User: The target is a nuclear transport factor 2 family protein from Pseudomonadota: MSWCMGAEGSLSIIGVDIMQDVKAITALIERYFDATYRGDVALLRSVFDPRARVIGEINGVPYAKHIDEYLAGVAGRQSPEEVGDPVVMTLLALDVQHTIAMVKLHVQMLGFNYYNFFSLVRQQRAWRVMTKTLTHQP

The starting binder is a nanobody: QVQLQESGGGLVQAGGSLRLSCAASGSLSRITLIGWYRQAPGKQREFVAISNSGFSAYAGSVKGRFTISRDNAKNTVYLQMNSLEPEDTAVYYCNVFQYAKDYWGQGTQVTVSA

The two are predicted to dock like this:
Amino acid sequence: MSWCMGAEGSLSIIGVDIMQDVKAITALIERYFDATYRGDVALLRSVFDPRARVIGEINGVPYAKHIDEYLAGVAGRQSPEEVGDPVVMTLLALDVQHTIAMVKLHVQMLGFNYYNFFSLVRQQRAWRVMTKTLTHQP
Amino acid sequence: QVQLQESGGGLVQAGGSLRLSCAASGSLSRITLIGWYRQAPGKQREFVAISNSGFSAYAGSVKGRFTISRDNAKNTVYLQMNSLEPEDTAVYYCNVFQYAKDYWGQGTQVTVSA
């Protein structure tokens, strides 16, 4: 209640919390990009909650994997770095609401245009991706 | 390593406009978080504006008057400040956050006279 607003007495506290979360999520997305580019499975695992799911559609076919299955697929393919693919990732949206967040990404990778919608949770001061929802287009 | 240098500050009368520039040396990623903060005498540094390629957000006191932008070709960050008020008087700092690290400029003084 004292934080809701006298003459703006609590704005700096609210602003600091939001900035910390935005910075943490931005760093997490940078780590996702780096891990994806290099095919670094251990680093990529650190982006996701152990319960996470990867769900969506690839080539018109439903795709649904637990995070462990998704990472095994990453380990089993050549990385963009290994094949010299210039990966381009653009952050389309970021929305933070207390302990949950949503991120939208466009990723040009390996000849495809991927759209990723991430749902994120904060637990014990750490943000992690809980769901990656994806599709791709040529 | 990123180094930042602000320019464009100065003295302006209330109701006026200024455009701050922040030249970056070094590589900025497409998802780099860019921002402007300010510090008035005797106060803590406060958030003004933040942006990346997907969103922008502003402190309530400047929303609708200030616009953050970025020119990737010039590796430069801007803050357009319109309808300036004496309460906007402060040292303005450019900030870049990437790879879990903050980079700060040295600041540029903005003084708004009544």
């Amino acid at each position: 209640m004292s934080w809701c607003m006298g003459a703006e007495g609590s704005l700096s506290i609210i602003g600091v919390d939001i900035m910390q979360d935005v910075k943490a999520i931005t760093a997490l997305i940078e780590r996702y990009f780096d891990a994806t580019y290099r095919g670094d499975v251990a680093l990529l695992r650190s982006v996701f909650d152990p319960r996470a799911r990867v769900i969506g559609e690839i080539n018109g076919v439903p795709y649904a994997k637990h995070i462990d299955e998704y990472l095994a697929g990453v380990a089993g393919r050549q990385s963009p770095e290994e094949v010299g693919d210039p990966v381009v990732m653009t952050l389309l949206a970021l929305d933070v609401q207390h302990t949950i967040a949503m991120v939208k990404l466009h990723v040009q990778m390996l000849g495809f245009n991927y759209y990723n919608f991430f749902s994120l949770v904060r637990q014990q001061r750490a943000w992690r991706v809980m769901t990656k929802t994806l599709t791709h287009q040529p | 390593q990123v180094q930042l240098q602000e320019s464009g500050g100065g003295l302006v009368q209330a109701g006026g406009s200024l455009r701050l520039s922040c030249a970056a040396s070094g590589s900025l990623s497409r998802i780099t978080l860019i921002g402007w903060y300010r510090q008035a005498p005797g106060k803590q540094r406060e958030f003004v504006a933040i942006s990346n390629s997907g969103f922008s957000a502003y402190a309530g006191s400047v929303k609708g008057r200030f616009t953050i932008s970025r020119d990737n070709a010039k590796n430069t960050v801007y803050l357009q400040m319109n309808s300036l008020e004496p309460e906007d008087t402060a040292v303005y700092y450019c900030n870049v956050f990437q790879y879990a690290k903050d980079y700060w400029g040295q600041g540029t003084q903005v003084t708004v006279s009544a």

Where do they meet?

Expert: The nanobody covers a helical stretch of the target, from Met19 to Glu30, and strand residues from Val88 to Leu94. Numbering is sequential along each chain, not an antibody scheme. All structures and effects on binding come from computational prediction rather than measurement.

User: What happens with I50R, S53R and G54S in CDR2, plus F97L in CDR3?

Expert: This candidate scores far below the start. Originally, Ile50 rests against target Met19, Phe97 against target Lys23 and Ala27, and Ser53 and Gly54 hydrogen-bond to the backbone of target Leu91. The candidate cannot be placed reliably, so its contacts offer no explanation.

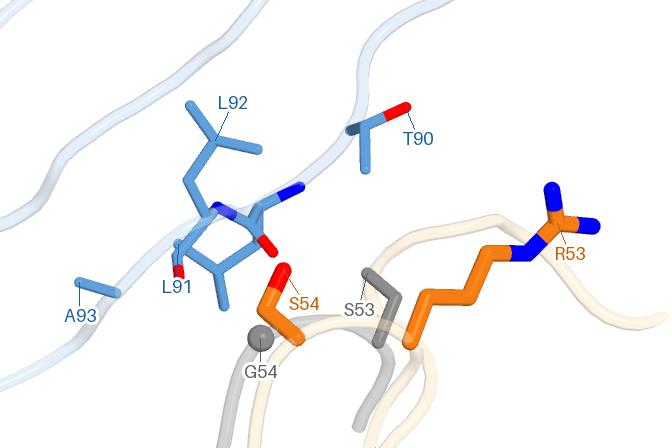
G54S and S53R, overlaid on the starting pose near target Thr90 to Ala93, with old side chains gray, new ones orange and target residues blue. In every panel, a dashed line is a polar contact in that particular model; only those that persist from model to model count as bonds in the text.

User: And A100L alone, in CDR3?

Expert: Predicted affinity falls sharply. Ala100 only grazes target Ala27 and Glu30. Leucine may be too bulky there, but without a dependable pose that is a guess.

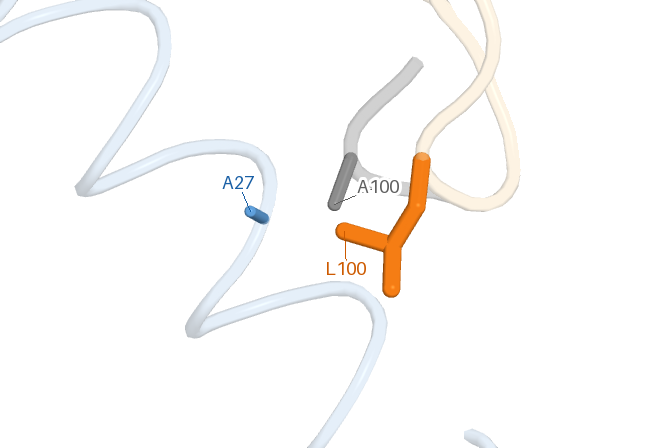
A100L beside target Ala27.

User: What about L33M in CDR1 with D102A in CDR3?

Expert: The predicted effect is strongly negative. Leu33 lies against target Val22 and Lys23, and Asp102 forms a salt bridge with that lysine, which alanine cannot do. No reliable pose emerges, and neither substitution can be blamed separately.

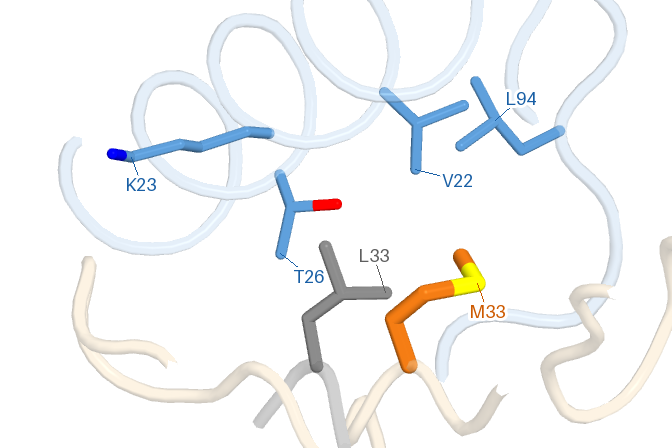
L33M near target Val22, Lys23 and Thr26.

User: How does I31F in CDR1 fare?

Expert: It scores far above the start and becomes the parent sequence, the base for further substitutions. Phe31 keeps isoleucine's contacts with target Ile29, Glu30 and Met89 and adds target Phe33, suggesting that the ring fills this largely hydrophobic patch better.

The pose shifts too. Binder Ser29 gains a hydrogen bond to target Glu30, and Arg30 reaches target Phe33 and Val87, while Asn52 and Ser53 lose their hold on target Leu91.

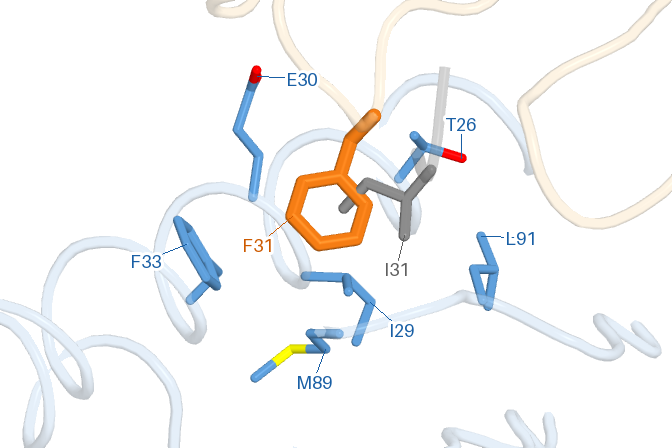
I31F among target Ile29, Glu30, Phe33 and Met89.

User: What do R30M in CDR1 and A57L in CDR2 do?

Expert: Predicted affinity rises, and both are kept. Met30 gives up arginine's hydrogen bond to the target Val87 backbone, stays against target Phe33 and adds Val88 and Met89. With another shift in pose, binder position 57 moves from target Trp3 to Val22. Either substitution could help through better nonpolar packing.

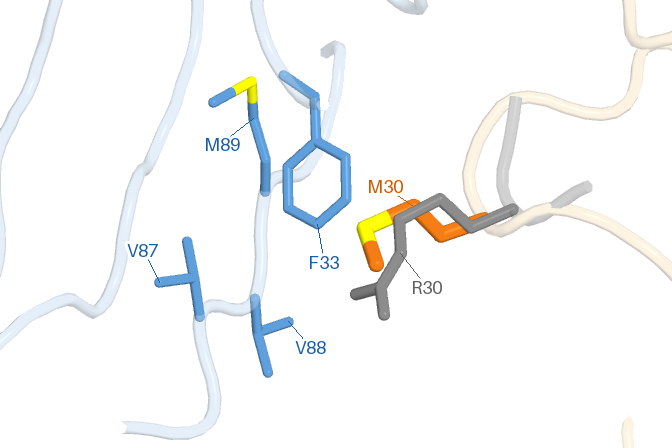
R30M beside target Phe33, Val87, Val88 and Met89.

User: And S29N in CDR1?

Expert: It scores about level with the parent sequence and is not kept. Asparagine hydrogen-bonds to target Glu30 just as serine does, while binder Met30 loses touch with target Val88.

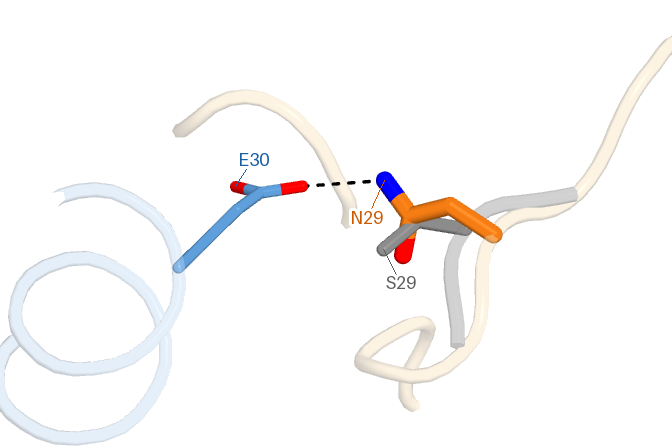
S29N next to target Glu30.

User: Suppose S29N comes with S53G and G54E in CDR2 and Y99T in CDR3?

Expert: The predicted effect is positive, and all four enter the parent sequence. Glu54 lies along target Thr90 and Leu92, which glycine hardly reaches, while Gly53 has no stable contact. Thr99 keeps tyrosine's backbone hydrogen bond to target Glu30 and also bonds through its hydroxyl, and Asn29 holds the same glutamate. Elsewhere, binder Asn52 bonds to the target Leu91 backbone and Phe55 gains target Ala93. S29N alone is neutral, so the gain probably involves the others.

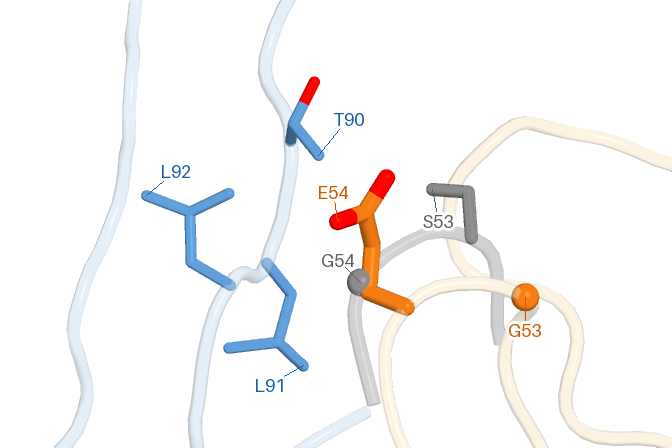
G54E and S53G along target Thr90, Leu91 and Leu92.

User: What about L33S together with N52I, F55G and L57Y in CDR2?

Expert: This candidate scores far below the parent sequence. Ser33 loses leucine's contacts with target Lys23 and Thr26, and Gly55 abandons target Leu91 to Leu94. Ile52 touches target Leu91 but no longer hydrogen-bonds to it. In the altered pose, Tyr57 bonds to the target Leu94 backbone, apparently too little to compensate.

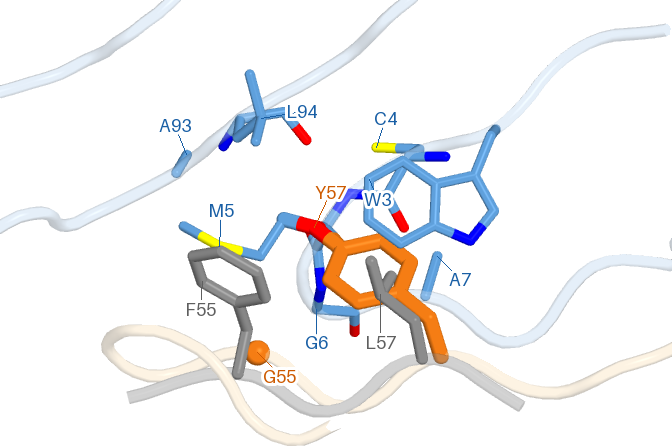
L57Y and F55G near target Trp3 to Ala7, Ala93 and Leu94.

User: How does A59F in CDR2 compare?

Expert: Predicted affinity is essentially unchanged, so Ala59 stays. Phenylalanine reaches target Leu11, whereas alanine has no lasting partner. An added contact need not improve a design.

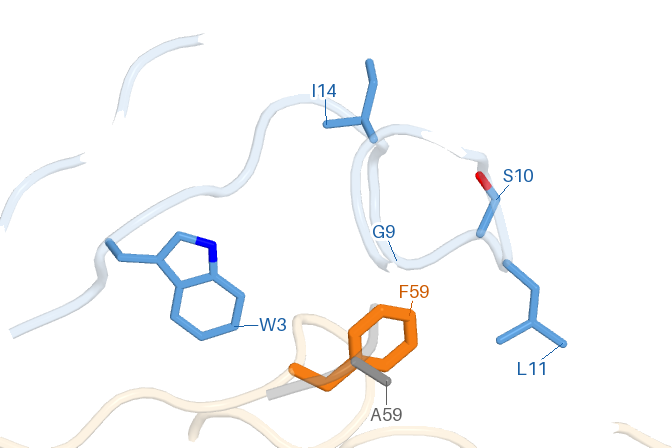
A59F near target Trp3, Leu11 and Ile14.

User: And N29V, F31P, L57I and Y58F, across CDR1 and CDR2?

Expert: Predicted affinity falls steeply. Val29 cannot hydrogen-bond to target Glu30 as asparagine does, Pro31 loses all of the ring's contacts, and binder Met30 leaves target Phe33 and Met89 as the pose moves. Ile57 merely brushes target Val22, and position 58 has no firm contact either way. Disruption of CDR1 is a plausible cause, though it is not isolated.

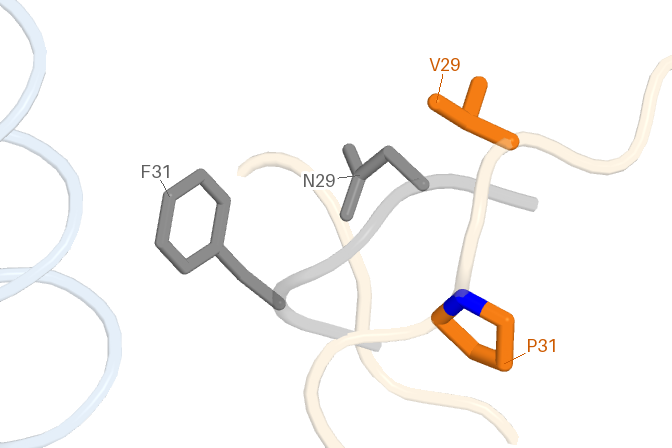
F31P and N29V, with the old binder overlaid on the new pose.

User: What does L33S do by itself?

Expert: The predicted effect is large and negative. Small, polar serine does not replace leucine's packing against target Lys23 and Thr26. The pose shifts, breaking hydrogen bonds from binder Asn95 to target Lys23 and from Thr99 to target Glu30. This substitution could therefore account for much of the loss in the earlier combination containing it.

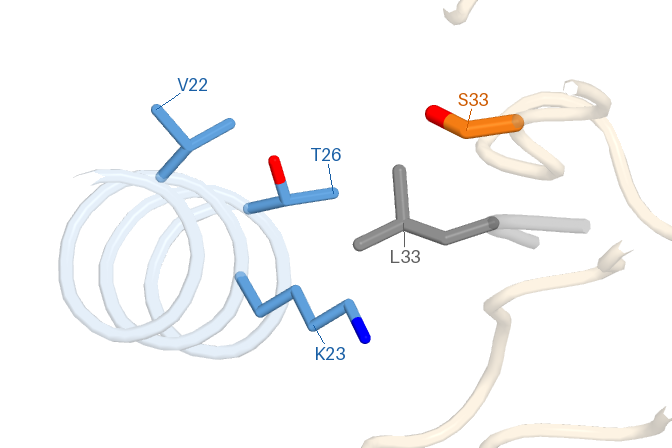
L33S facing target Val22, Lys23 and Thr26.

User: What about F31I, Y58L, A59M and F97L?

Expert: Together they score far below the parent sequence. Ile31 touches the same target residues as phenylalanine, Leu97 trades target Ala27 for Thr26, and positions 58 and 59 remain without stable partners. In the shifted pose, binder Asn29 loses target Glu30, and Met30 slides from target Phe33 and Met89 to Thr90 and Leu91. The rings may help seat the binder, but these effects cannot be separated.

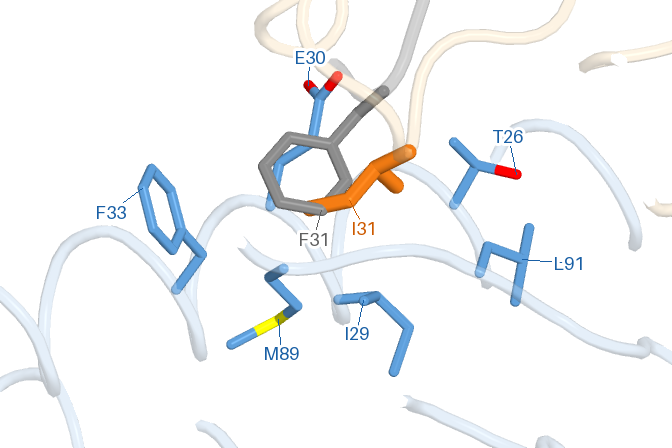
F31I among target Ile29, Glu30, Phe33 and Met89.

User: And F55L in CDR2?

Expert: Predicted affinity falls. Phe55 spans target Leu91 to Leu94, whereas leucine reaches only Leu92 and Ala93, so the broad ring seems to cover this strand better. Binder Tyr37 and Asn95 also lose their hydrogen bonds to target Lys23.

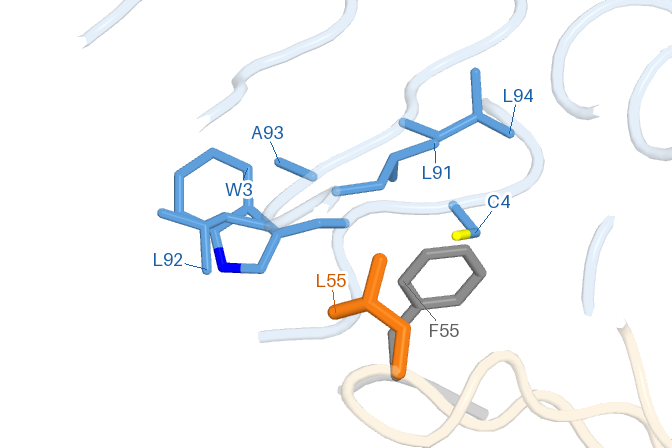
F55L beside target Leu91 to Leu94.

User: How about I34M in CDR1?

Expert: It scores above the parent sequence and is carried forward. Neither residue makes a lasting contact with the target, so contacts do not explain the gain. An indirect effect on the loop is possible.

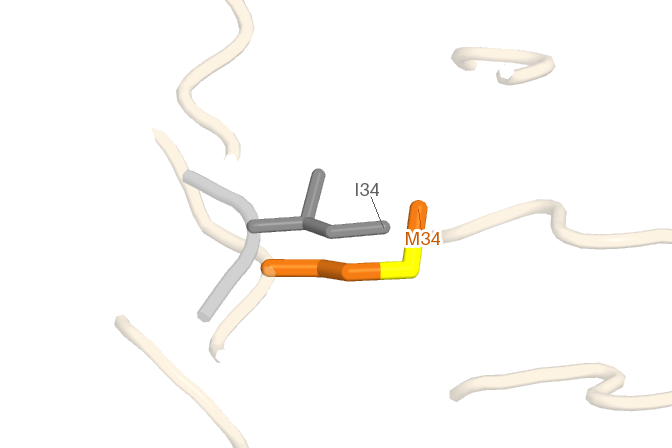
I34M in the binder, with no target residue close enough to show.

User: What follows from F31K with Y58T?

Expert: The predicted effect is strongly negative. Lys31 leaves phenylalanine's patch and only skims target Val88 to Thr90, while Thr58 loses tyrosine's faint touch on target Glu8. The pose moves, and binder Asn29 and Met30 lose contacts too. A charge probably suits the hydrophobic patch poorly, though Y58T may contribute.

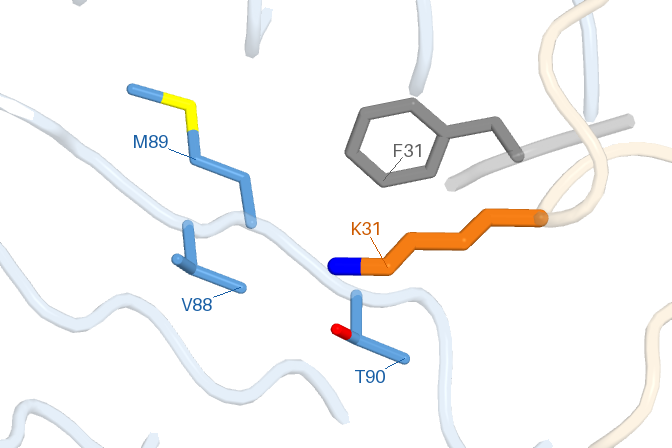
F31K near target Val88, Met89 and Thr90, with the old binder overlaid on the new pose.

User: And F31Y?

Expert: It scores far below the parent sequence. Tyr31 retains target Glu30 and Phe33 but loses Ile29 and Met89. Binder Met30 also loses target Phe33 and Val88, and Ile50 loses target Met19. Tyrosine adds only a hydroxyl, which suggests that this spot has little tolerance for a polar group at the ring's tip.

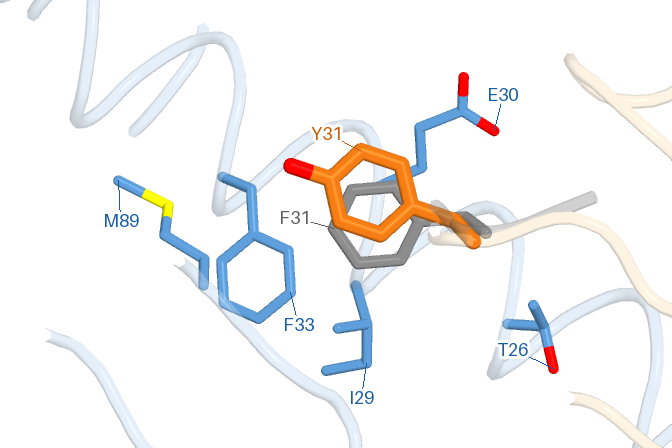
F31Y among target Ile29, Glu30, Phe33 and Met89.

User: What about E54Y in CDR2?

Expert: Predicted affinity holds about steady, and Glu54 stays. Both side chains lie against target Thr90 and Leu92, so the charge seems dispensable. Binder Phe55 loses target Leu92 with no evident net cost.

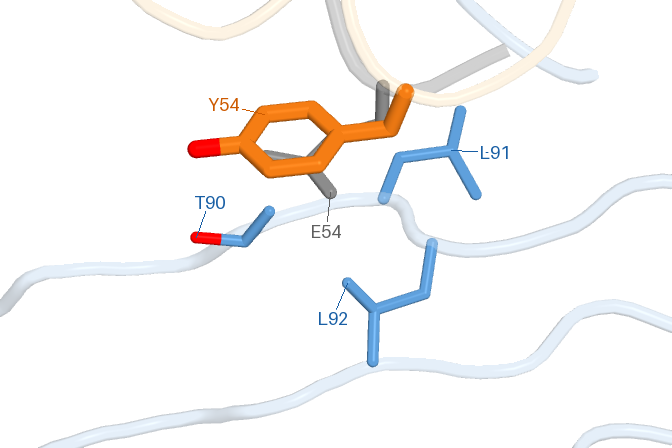
E54Y along target Thr90, Leu91 and Leu92.

User: Which design is best overall?

Expert: The one carrying S29N, R30M, I31F, I34M, S53G, G54E, A57L and Y99T, which scores far above the start and has a confidently predicted interface: QVQLQESGGGLVQAGGSLRLSCAASGSLNMFTLMGWYRQAPGKQREFVAISNGEFSLYAGSVKGRFTISRDNAKNTVYLQMNSLEPEDTAVYYCNVFQTAKDYWGQGTQVTVSA

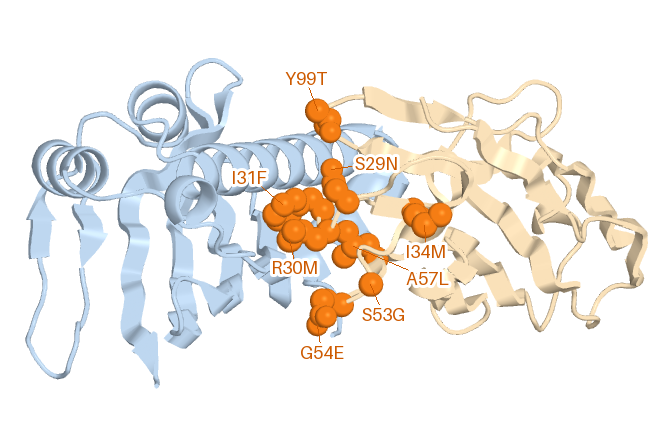
The final complex, with the target pale blue, the binder pale orange and side chains that differ from the start as orange spheres.

User: What does this target want from a binder?

Expert: The predictions favor hydrophobic side chains at three binder positions: phenylalanine at 31 against target Ile29, Phe33 and Met89, leucine at 33 against target Lys23 and Thr26, and phenylalanine at 55 along target Leu91 to Leu94. Binder Met30 and Leu57 are favored as a pair, and Met34 helps for unclear reasons.

Polar contacts surround this packing in the model. Binder Asn29 and Thr99 engage target Glu30, binder Tyr37, Asn95 and Asp102 engage target Lys23, and Asn52 bonds to the target Leu91 backbone. Serine at 29, tyrosine at 54 and phenylalanine at 59 appear tolerated.

The predictions argue against polar or charged side chains at binder position 31, serine at 33, leucine at 100 and removing the ring at 55.